# Minibinder substitutions against a Sporolactobacillus peptidase-domain protein

The target was the peptidase S24/S26A/S26B/S26C domain-containing protein from Sporolactobacillus.

Target sequence, possibly a single domain: MNAAIKHVNYDLGVFKIQLEPTRVVRLPFVTNLKQGQLIQDGSKNRDSLYPYTVHEGEHVFPKTFALDSLNVNITDFIGIKHFPVWIIEPRNLFIEGDRVIIQTTDHRLFAGKSKLLTNQSLILRNNEDVNCEVLDFSSIHFIGRFARGISMI

Starting minibinder: SEEEKEKIRELIKALQEMIKEAKEILYEFDDSIPPFNEDSREFMSRGNVFINAGLKLKRDGENGKVSLEELEKKFEELEKEYEKIMKLIEEFQ

Structure prediction before any mutation:
Amino acid sequence: MNAAIKHVNYDLGVFKIQLEPTRVVRLPFVTNLKQGQLIQDGSKNRDSLYPYTVHEGEHVFPKTFALDSLNVNITDFIGIKHFPVWIIEPRNLFIEGDRVIIQTTDHRLFAGKSKLLTNQSLILRNNEDVNCEVLDFSSIHFIGRFARGISMI
Amino acid sequence: SEEEKEKIRELIKALQEMIKEAKEILYEFDDSIPPFNEDSREFMSRGNVFINAGLKLKRDGENGKVSLEELEKKFEELEKEYEKIMKLIEEFQ
């Protein structure tokens, strides 16, 4: 059985494909968010499973889930909208510069780079570190780290 | 002085170890609490303040922006705040 091929070398016009040890884990896969359904533990919100390839050195946290971005209405300050699938690590704790996805208590979605503003609020920034949105913690229903986007082809 | 520089490096190393340990514990607790609600909001506030203040102090120490005396004082303050957070976690559970 052949392992997956991940590296392509174009030297001399030859496709040289290099296989790395990988493993596949099945993440909770959330495909529809409905009003009143909240992003929480992925196992509670999932409606299917996503086969996720884990690479060497990557740690997959227990509550990590995949989100289908189709029909997701998100205010996107960091350019993640074009990825059809988002890998999200639910966390209330954030480090300055983390890319985060936030759902507010009125169910609006935001993506941005996080920075603690006060002891009760954060600010979301774009890729150029321009301040874009201030959110009080009291207005946050869900916050998670955006680990990566999955591209098709 | 060279002695102060060595003490600063040692304290930054100790700070990094405290932050690493704290992140493991805080993230594990964060994973165990219910979804975002009024009861968890104080934990989120204190946890985020501690983690981000600790990382800022580490950066400031590494960049020569704080004296040894200020670094020692702020490190002690962070240790005390960490102890308060641990007590909050015990009371929440």

All structures and outcomes described here were computed from models of the binding interface, and none was measured.

## Isoleucine in place of Ala53

The first variant put isoleucine in place of Ala53, a residue in the binder's second helix with no steady target contact. Predicted binding was stronger, and this variant became the template, the design on which further substitutions were made.

Ile53 only grazed target Leu116, but binder Asn52 now packed against that leucine, and binder Met44 reached target Ile143. The larger hydrophobic side chain may have helped seat the helix against these strand residues.

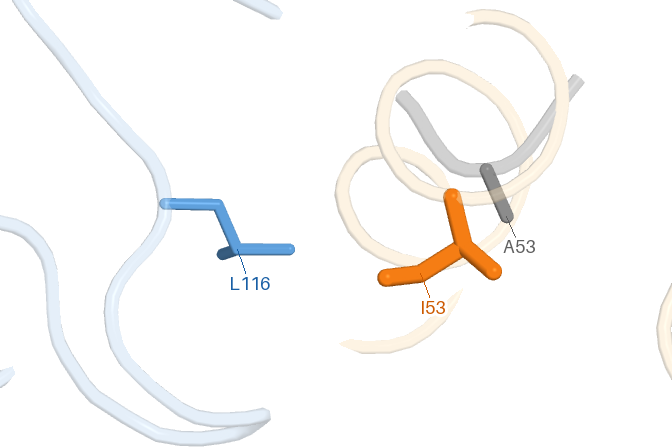
Isoleucine (orange) in place of Ala53 (gray), with target Leu116 in blue. Each close-up shows one of several predicted models, with close polar atoms joined by dashes; the discussion ignores those that don't recur across predictions.

## Methionine in place of Arg41

Methionine replaced Arg41, which lay in the second helix against target Ser138 and hydrogen-bonded to its backbone. Predicted affinity was essentially unchanged, and the template was kept.

Met41 rested on target Phe137, while binder Ser45 lost its contacts with that ring and with target Gln120. The new hydrophobic packing may have roughly offset the losses in this template.

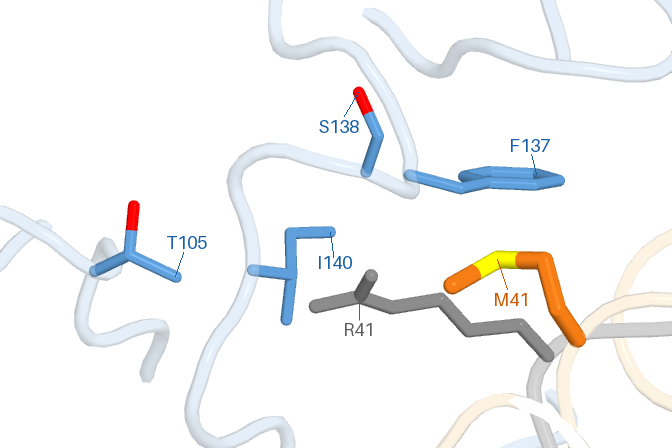
Methionine in place of Arg41, with target Thr105, Phe137, Ser138 and Ile140.

## Phenylalanine in place of Asp30, asparagine in place of Phe36

Phenylalanine replaced first-helix Asp30, which hydrogen-bonded to target Asn92 and the backbone of Asn92 and Leu93. In the binder's connecting loop, asparagine replaced Phe36, which lay against target His141. By the model, this variant was more likely to bind, and both substitutions entered the template.

Phe30 packed against Asn92 and Leu93 without the hydrogen bonds, while Asn36 hydrogen-bonded to His141 and touched target Leu38. Binder Leu26 also reached Leu93, and binder Tyr27 engaged target Phe61 and Arg91. Better hydrophobic cover for Leu93 was a plausible cause, though neither substitution was tested alone.

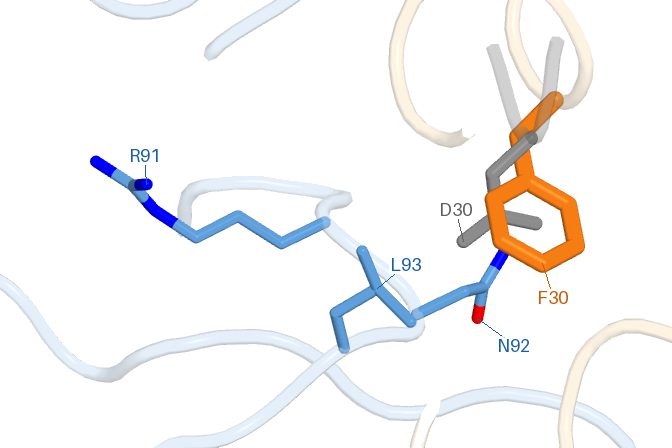
Phenylalanine in place of Asp30, with the earlier binder overlaid on the new pose beside target Arg91, Asn92 and Leu93.

## Tyrosine in place of Asn52

Tyrosine was tried in place of second-helix Asn52, which hydrogen-bonded to the target backbone at Phe94 and Glu96 and touched Phe94 and Leu116. The predicted effect was strongly negative, so Asn52 stayed.

The binder could no longer be placed reliably on the target. A short amide can both donate and accept hydrogen bonds along an exposed backbone, a fit that the bulky ring probably could not reproduce.

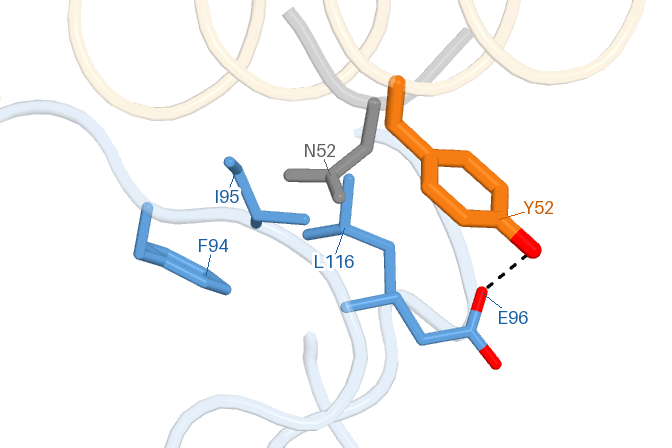
Tyrosine in place of Asn52, with target Phe94, Ile95, Glu96 and Leu116.

## Lysine in place of Phe30

In the first helix, lysine replaced Phe30, whose ring lay against target Asn92 and Leu93. Predicted binding was much weaker, and the template kept its phenylalanine.

Lys30 hydrogen-bonded to the backbone of target Pro90 instead. Binder Tyr27 gained contact with target Pro62 but lost its hydrogen bond to Arg91 and its packing against Leu93. The new polar contact was apparently a poor exchange for covering Leu93.

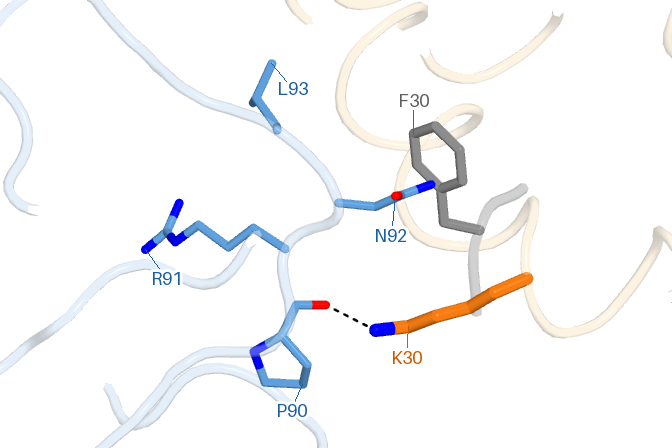
Lysine in place of Phe30, with target Pro90, Arg91, Asn92 and Leu93.

## Tryptophan in place of Tyr27, arginine in place of Ile53

Tryptophan replaced first-helix Tyr27, which touched target Phe61, Arg91 and Leu93 and hydrogen-bonded to Arg91. Arginine also replaced Ile53, which brushed target Leu116 and Asn119. The pair was predicted to be very harmful and was not kept.

Trp27 still met Phe61 and Arg91 but lacked the hydrogen bond and the Leu93 contact, while Arg53 hydrogen-bonded to Asn119. Losing the tyrosine hydroxyl or bringing a charge near Leu116 could each have contributed.

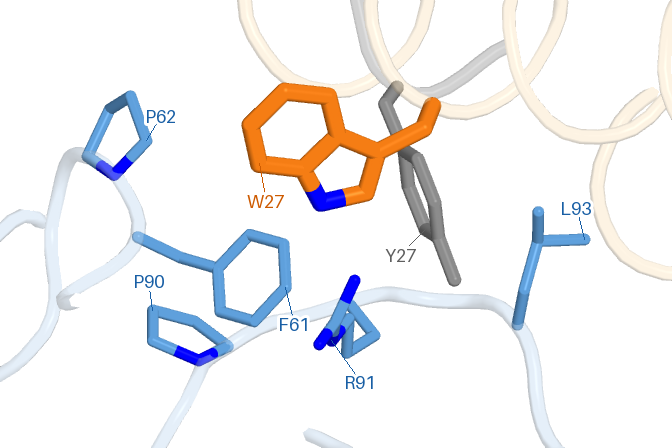
Tryptophan in place of Tyr27, with target Phe61, Arg91 and Leu93 among the residues shown.

## Methionine in place of Arg41, alongside Phe30 and Asn36

Methionine again replaced Arg41, which packed against target Ser138 in a template now carrying Phe30 and Asn36. This time predicted affinity was far lower, and Arg41 remained.

Met41 met target Phe137 as before, but binder Asp31 lost its salt bridge to target Lys63, and binder Pro35 left target Gln40. The local contacts did not explain the different outcome, although these distant losses suggested that this template adjusted less easily.

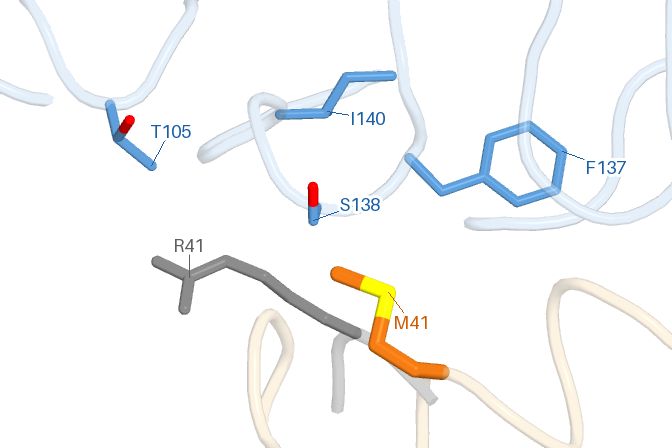
Methionine in place of Arg41, beside target Thr105, Phe137, Ser138 and Ile140.

## Phenylalanine in place of Asn52

This variant put phenylalanine in place of Asn52, the second-helix amide bonded to the backbone of target Phe94 and Glu96. It was much less likely to bind, by the model, and was set aside.

As with tyrosine, no dependable arrangement of the complex emerged. The phenyl ring cannot replace those hydrogen bonds, and it probably also crowded the target loop.

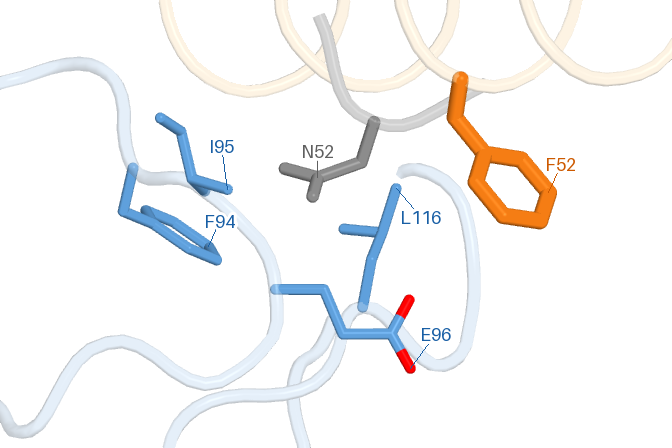
Phenylalanine in place of Asn52, with target Phe94, Ile95, Glu96 and Leu116.

## Isoleucine in place of Arg41, asparagine in place of Ile53

Along the second helix, isoleucine replaced Arg41, which rested on target Ser138, and asparagine replaced Ile53, which lightly touched target Leu116 and Asn119. Predicted binding was far weaker, so the template stood.

Neither new side chain held a steady target contact. The binder also lost the salt bridge from Asp31 to target Lys63 and packing from Pro35 and Met44 to target Gln40 and Ile140. Shorter reach at position 41, reduced hydrophobicity at 53, or both may have been responsible.

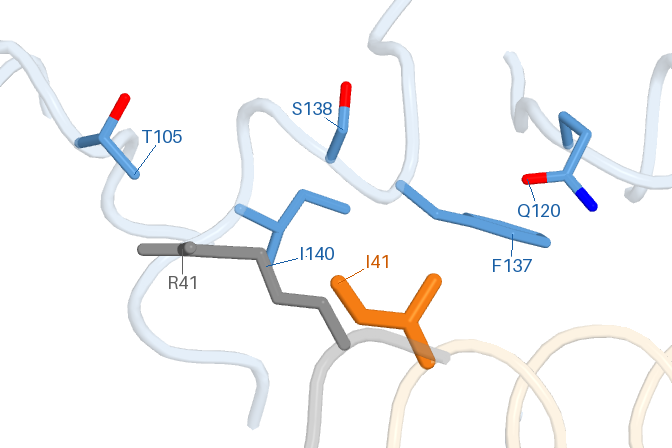
Isoleucine in place of Arg41, with target Thr105, Gln120, Phe137, Ser138 and Ile140.

## Glutamine in place of Ser45

Glutamine replaced second-helix Ser45, which hydrogen-bonded to the backbone of target Asn119 and touched target Phe137. The predicted effect was positive, and Gln45 joined the template.

Glutamine made the same contacts, so they did not explain the gain. Its greater helix propensity, or a more comfortable reach to the target backbone, might have helped.

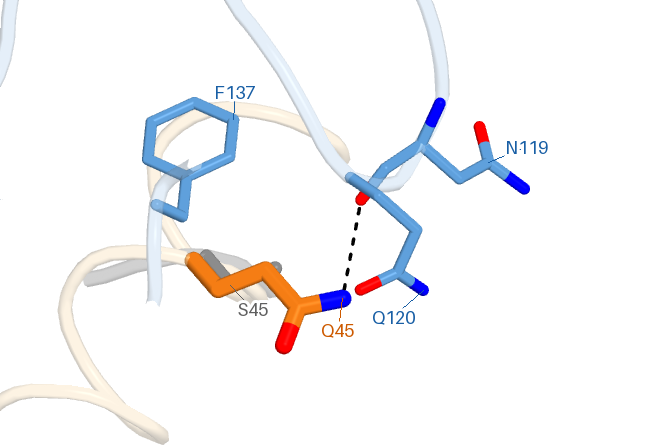
Glutamine in place of Ser45, with target Asn119, Gln120 and Phe137.

## Glutamate in place of Lys23

Glutamate in place of Lys23 reversed the charge of a first-helix residue that skimmed target Leu93 and Ile95. The substitution was predicted to be harmless but brought no clear gain, and it was not carried forward.

Glu23 made the same marginal contacts. The position seemed too peripheral for the sign of its charge to matter.

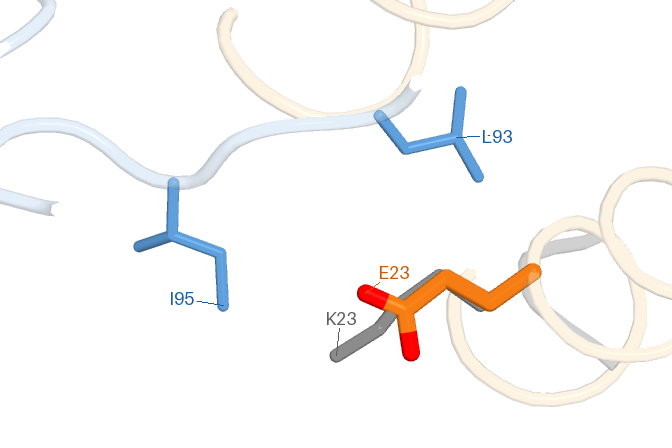
Glutamate in place of Lys23, with target Leu93 and Ile95.

## Leucine in place of Val49

Leucine replaced Val49, which sat in the second helix against target Leu116 and Asn119. Predicted affinity fell sharply, and valine was retained.

The model gave no trustworthy binding position from which to read contacts. Leucine is also hydrophobic, but longer and differently branched, so it may have overfilled a space that suited valine.

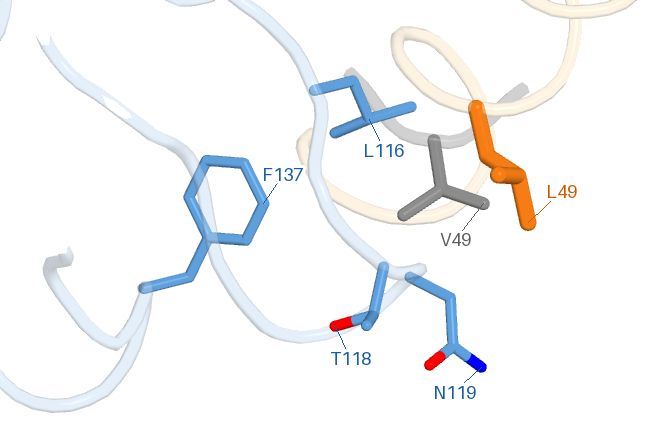
Leucine in place of Val49, with target Leu116, Thr118, Asn119 and Phe137.

## Methionine in place of Leu55

Farther along the second helix, methionine replaced Leu55, which leaned on target Ile95. Predicted binding was about the same, and the template was unchanged.

Met55 had no persistent contact with the target, suggesting that packing against Ile95 from this position contributed little.

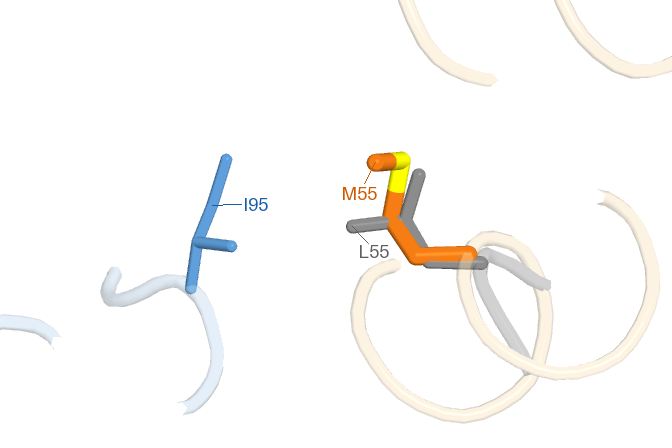
Methionine in place of Leu55, with target Ile95.

## Glycine in place of Asp31, histidine in place of Gln45

Glycine replaced first-helix Asp31, which held target Lys63 through a salt bridge and a hydrogen bond from its own backbone. Histidine replaced Gln45, which bonded to the backbone of target Asn119 and touched Phe137. The combined predicted effect was strongly negative, and neither was adopted.

The binder shifted, bringing its Pro35 against target Ile140, His141 and Phe142, while its Met44 left Ile140 and Ile143. Gly31 only grazed the target, and His45 touched Asn119 without a hydrogen bond. Losing polar anchors on both helices may have allowed the movement.

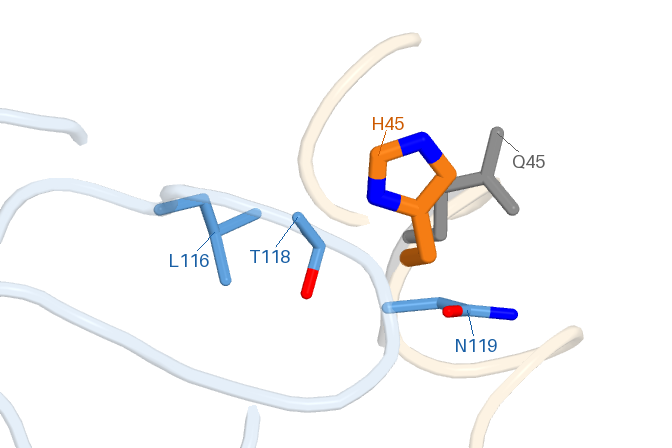
Histidine in place of Gln45, with the earlier binder overlaid on the new pose beside target Leu116, Thr118 and Asn119.

## Glycine in place of Asp31, alanine in place of Met44

Glycine again replaced Asp31, the partner of target Lys63, and alanine replaced second-helix Met44, which packed against target Asn92, Ile140 and Ile143. The model rated this variant far less likely to bind, and it was dropped.

Gly31 kept the backbone hydrogen bond but could form no salt bridge, and Ala44 scarcely reached Asn92. Lost charge pairing and lost hydrophobic packing were both plausible causes. Since glycine was never tried alone, its share remained unknown.

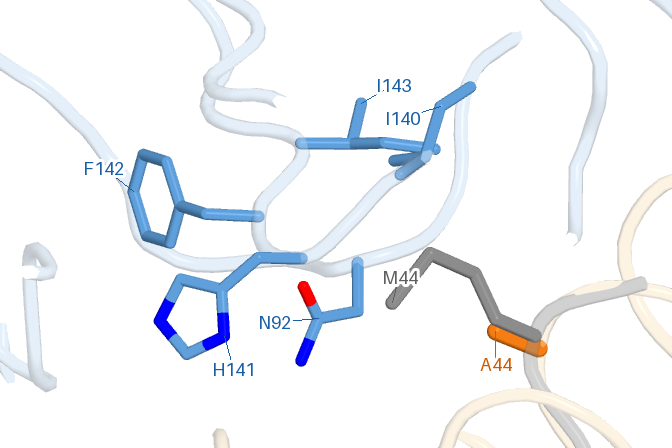
Alanine in place of Met44, with target Asn92, Ile140, His141, Phe142 and Ile143.

## Phenylalanine in place of Gly47

Phenylalanine replaced Gly47, a second-helix residue in slight contact with target Leu93. Predicted binding was much weaker, so glycine stayed.

The ring found no steady partner on the target, while binder Phe30 lost contact with Leu93 and binder Arg41 with target Ser138. The added bulk probably disturbed existing packing.

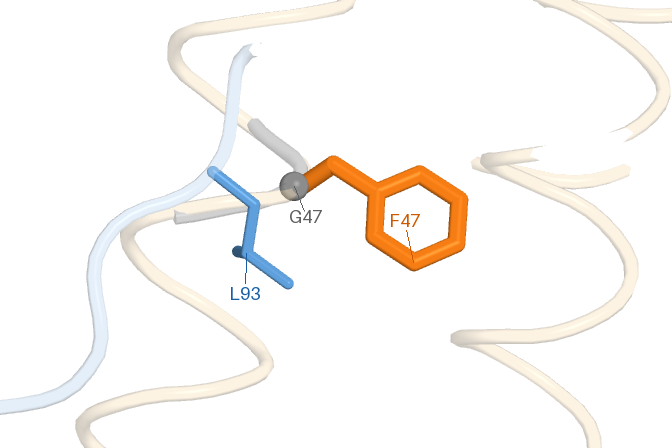
Phenylalanine in place of Gly47, with target Leu93.

## Tyrosine in place of Pro35, leucine in place of Asn48

Tyrosine replaced loop residue Pro35, which rested on target Gln40. Leucine replaced second-helix Asn48, which hydrogen-bonded to the backbone of target Asn92 and Phe94 and touched Leu93, Phe94 and Phe137. Together they were predicted to be very harmful, and the template stood.

The binder's placement became too uncertain to interpret. Leucine's side chain cannot make the amide's hydrogen bonds, a likely cost, but removing proline could also have altered the loop.

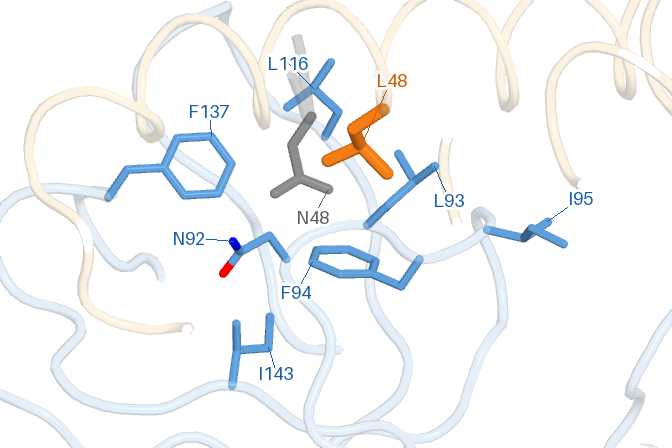
Leucine in place of Asn48, with target residues including Asn92, Leu93, Phe94 and Phe137.

## Isoleucine in place of Leu26

Isoleucine replaced Leu26, which packed against target Leu93 from the first helix. Predicted affinity was lower, and leucine was kept.

Ile26 still touched Leu93, although binder Arg41 lost contact with target Ser138. The local contacts offered no clear explanation, but branching nearer the backbone may have changed how the helix sat.

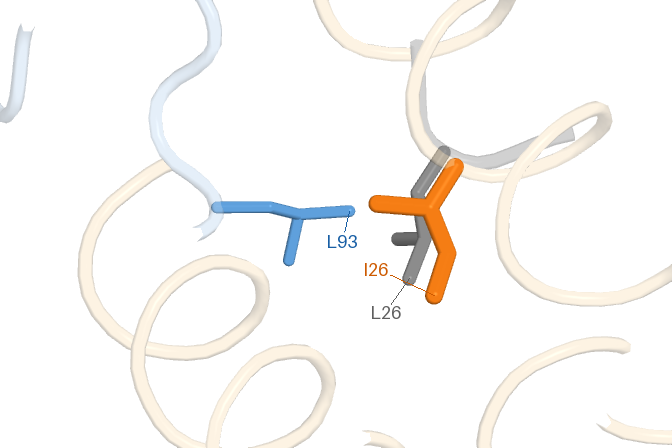
Isoleucine in place of Leu26, with target Leu93.

## The resulting design

The best design overall carried phenylalanine in place of Asp30, asparagine in place of Phe36, glutamine in place of Ser45 and isoleucine in place of Ala53. Its predicted binding was far stronger than that of the starting design, and its interface was modelled with confidence.

Final sequence: SEEEKEKIRELIKALQEMIKEAKEILYEFFDSIPPNNEDSREFMQRGNVFINIGLKLKRDGENGKVSLEELEKKFEELEKEYEKIMKLIEEFQ

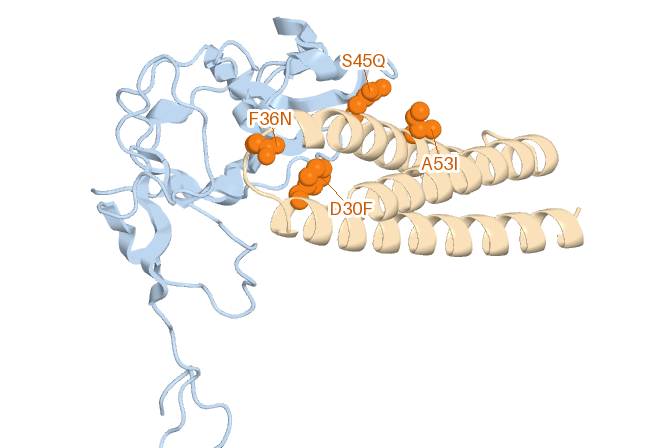
The whole final complex, with the target pale blue, the binder pale orange and the side chains that differ from the start as orange spheres.

## What the predictions favored

The interface centered on the target loop from Arg91 to Glu96. The predictions favored small amides facing its backbone, at binder Asn52 and probably Asn48, and hydrophobic cover for target Leu93 from binder Leu26, Tyr27, Phe30 and Ile51. Beside target Leu116, they favored compact valine at binder position 49 and isoleucine over alanine at 53.

Around this core, glutamine was preferred to serine at binder position 45, opposite target Asn119, and arginine was the safest choice at 41, against target Thr105, Ser138 and Ile140. Binder Met44 on target Ile140 and Ile143, and binder Asp31 paired with target Lys63, appeared worth keeping, though they were changed only in combinations. The salt bridge from binder Arg59 to target Glu96 went untested, while binder positions 23 and 55 tolerated the substitutions tried.

Within the binder, the predictions argued against aromatic rings at 47 or 52, lysine at 30, and even the conservative choices of leucine at 49 and isoleucine at 26.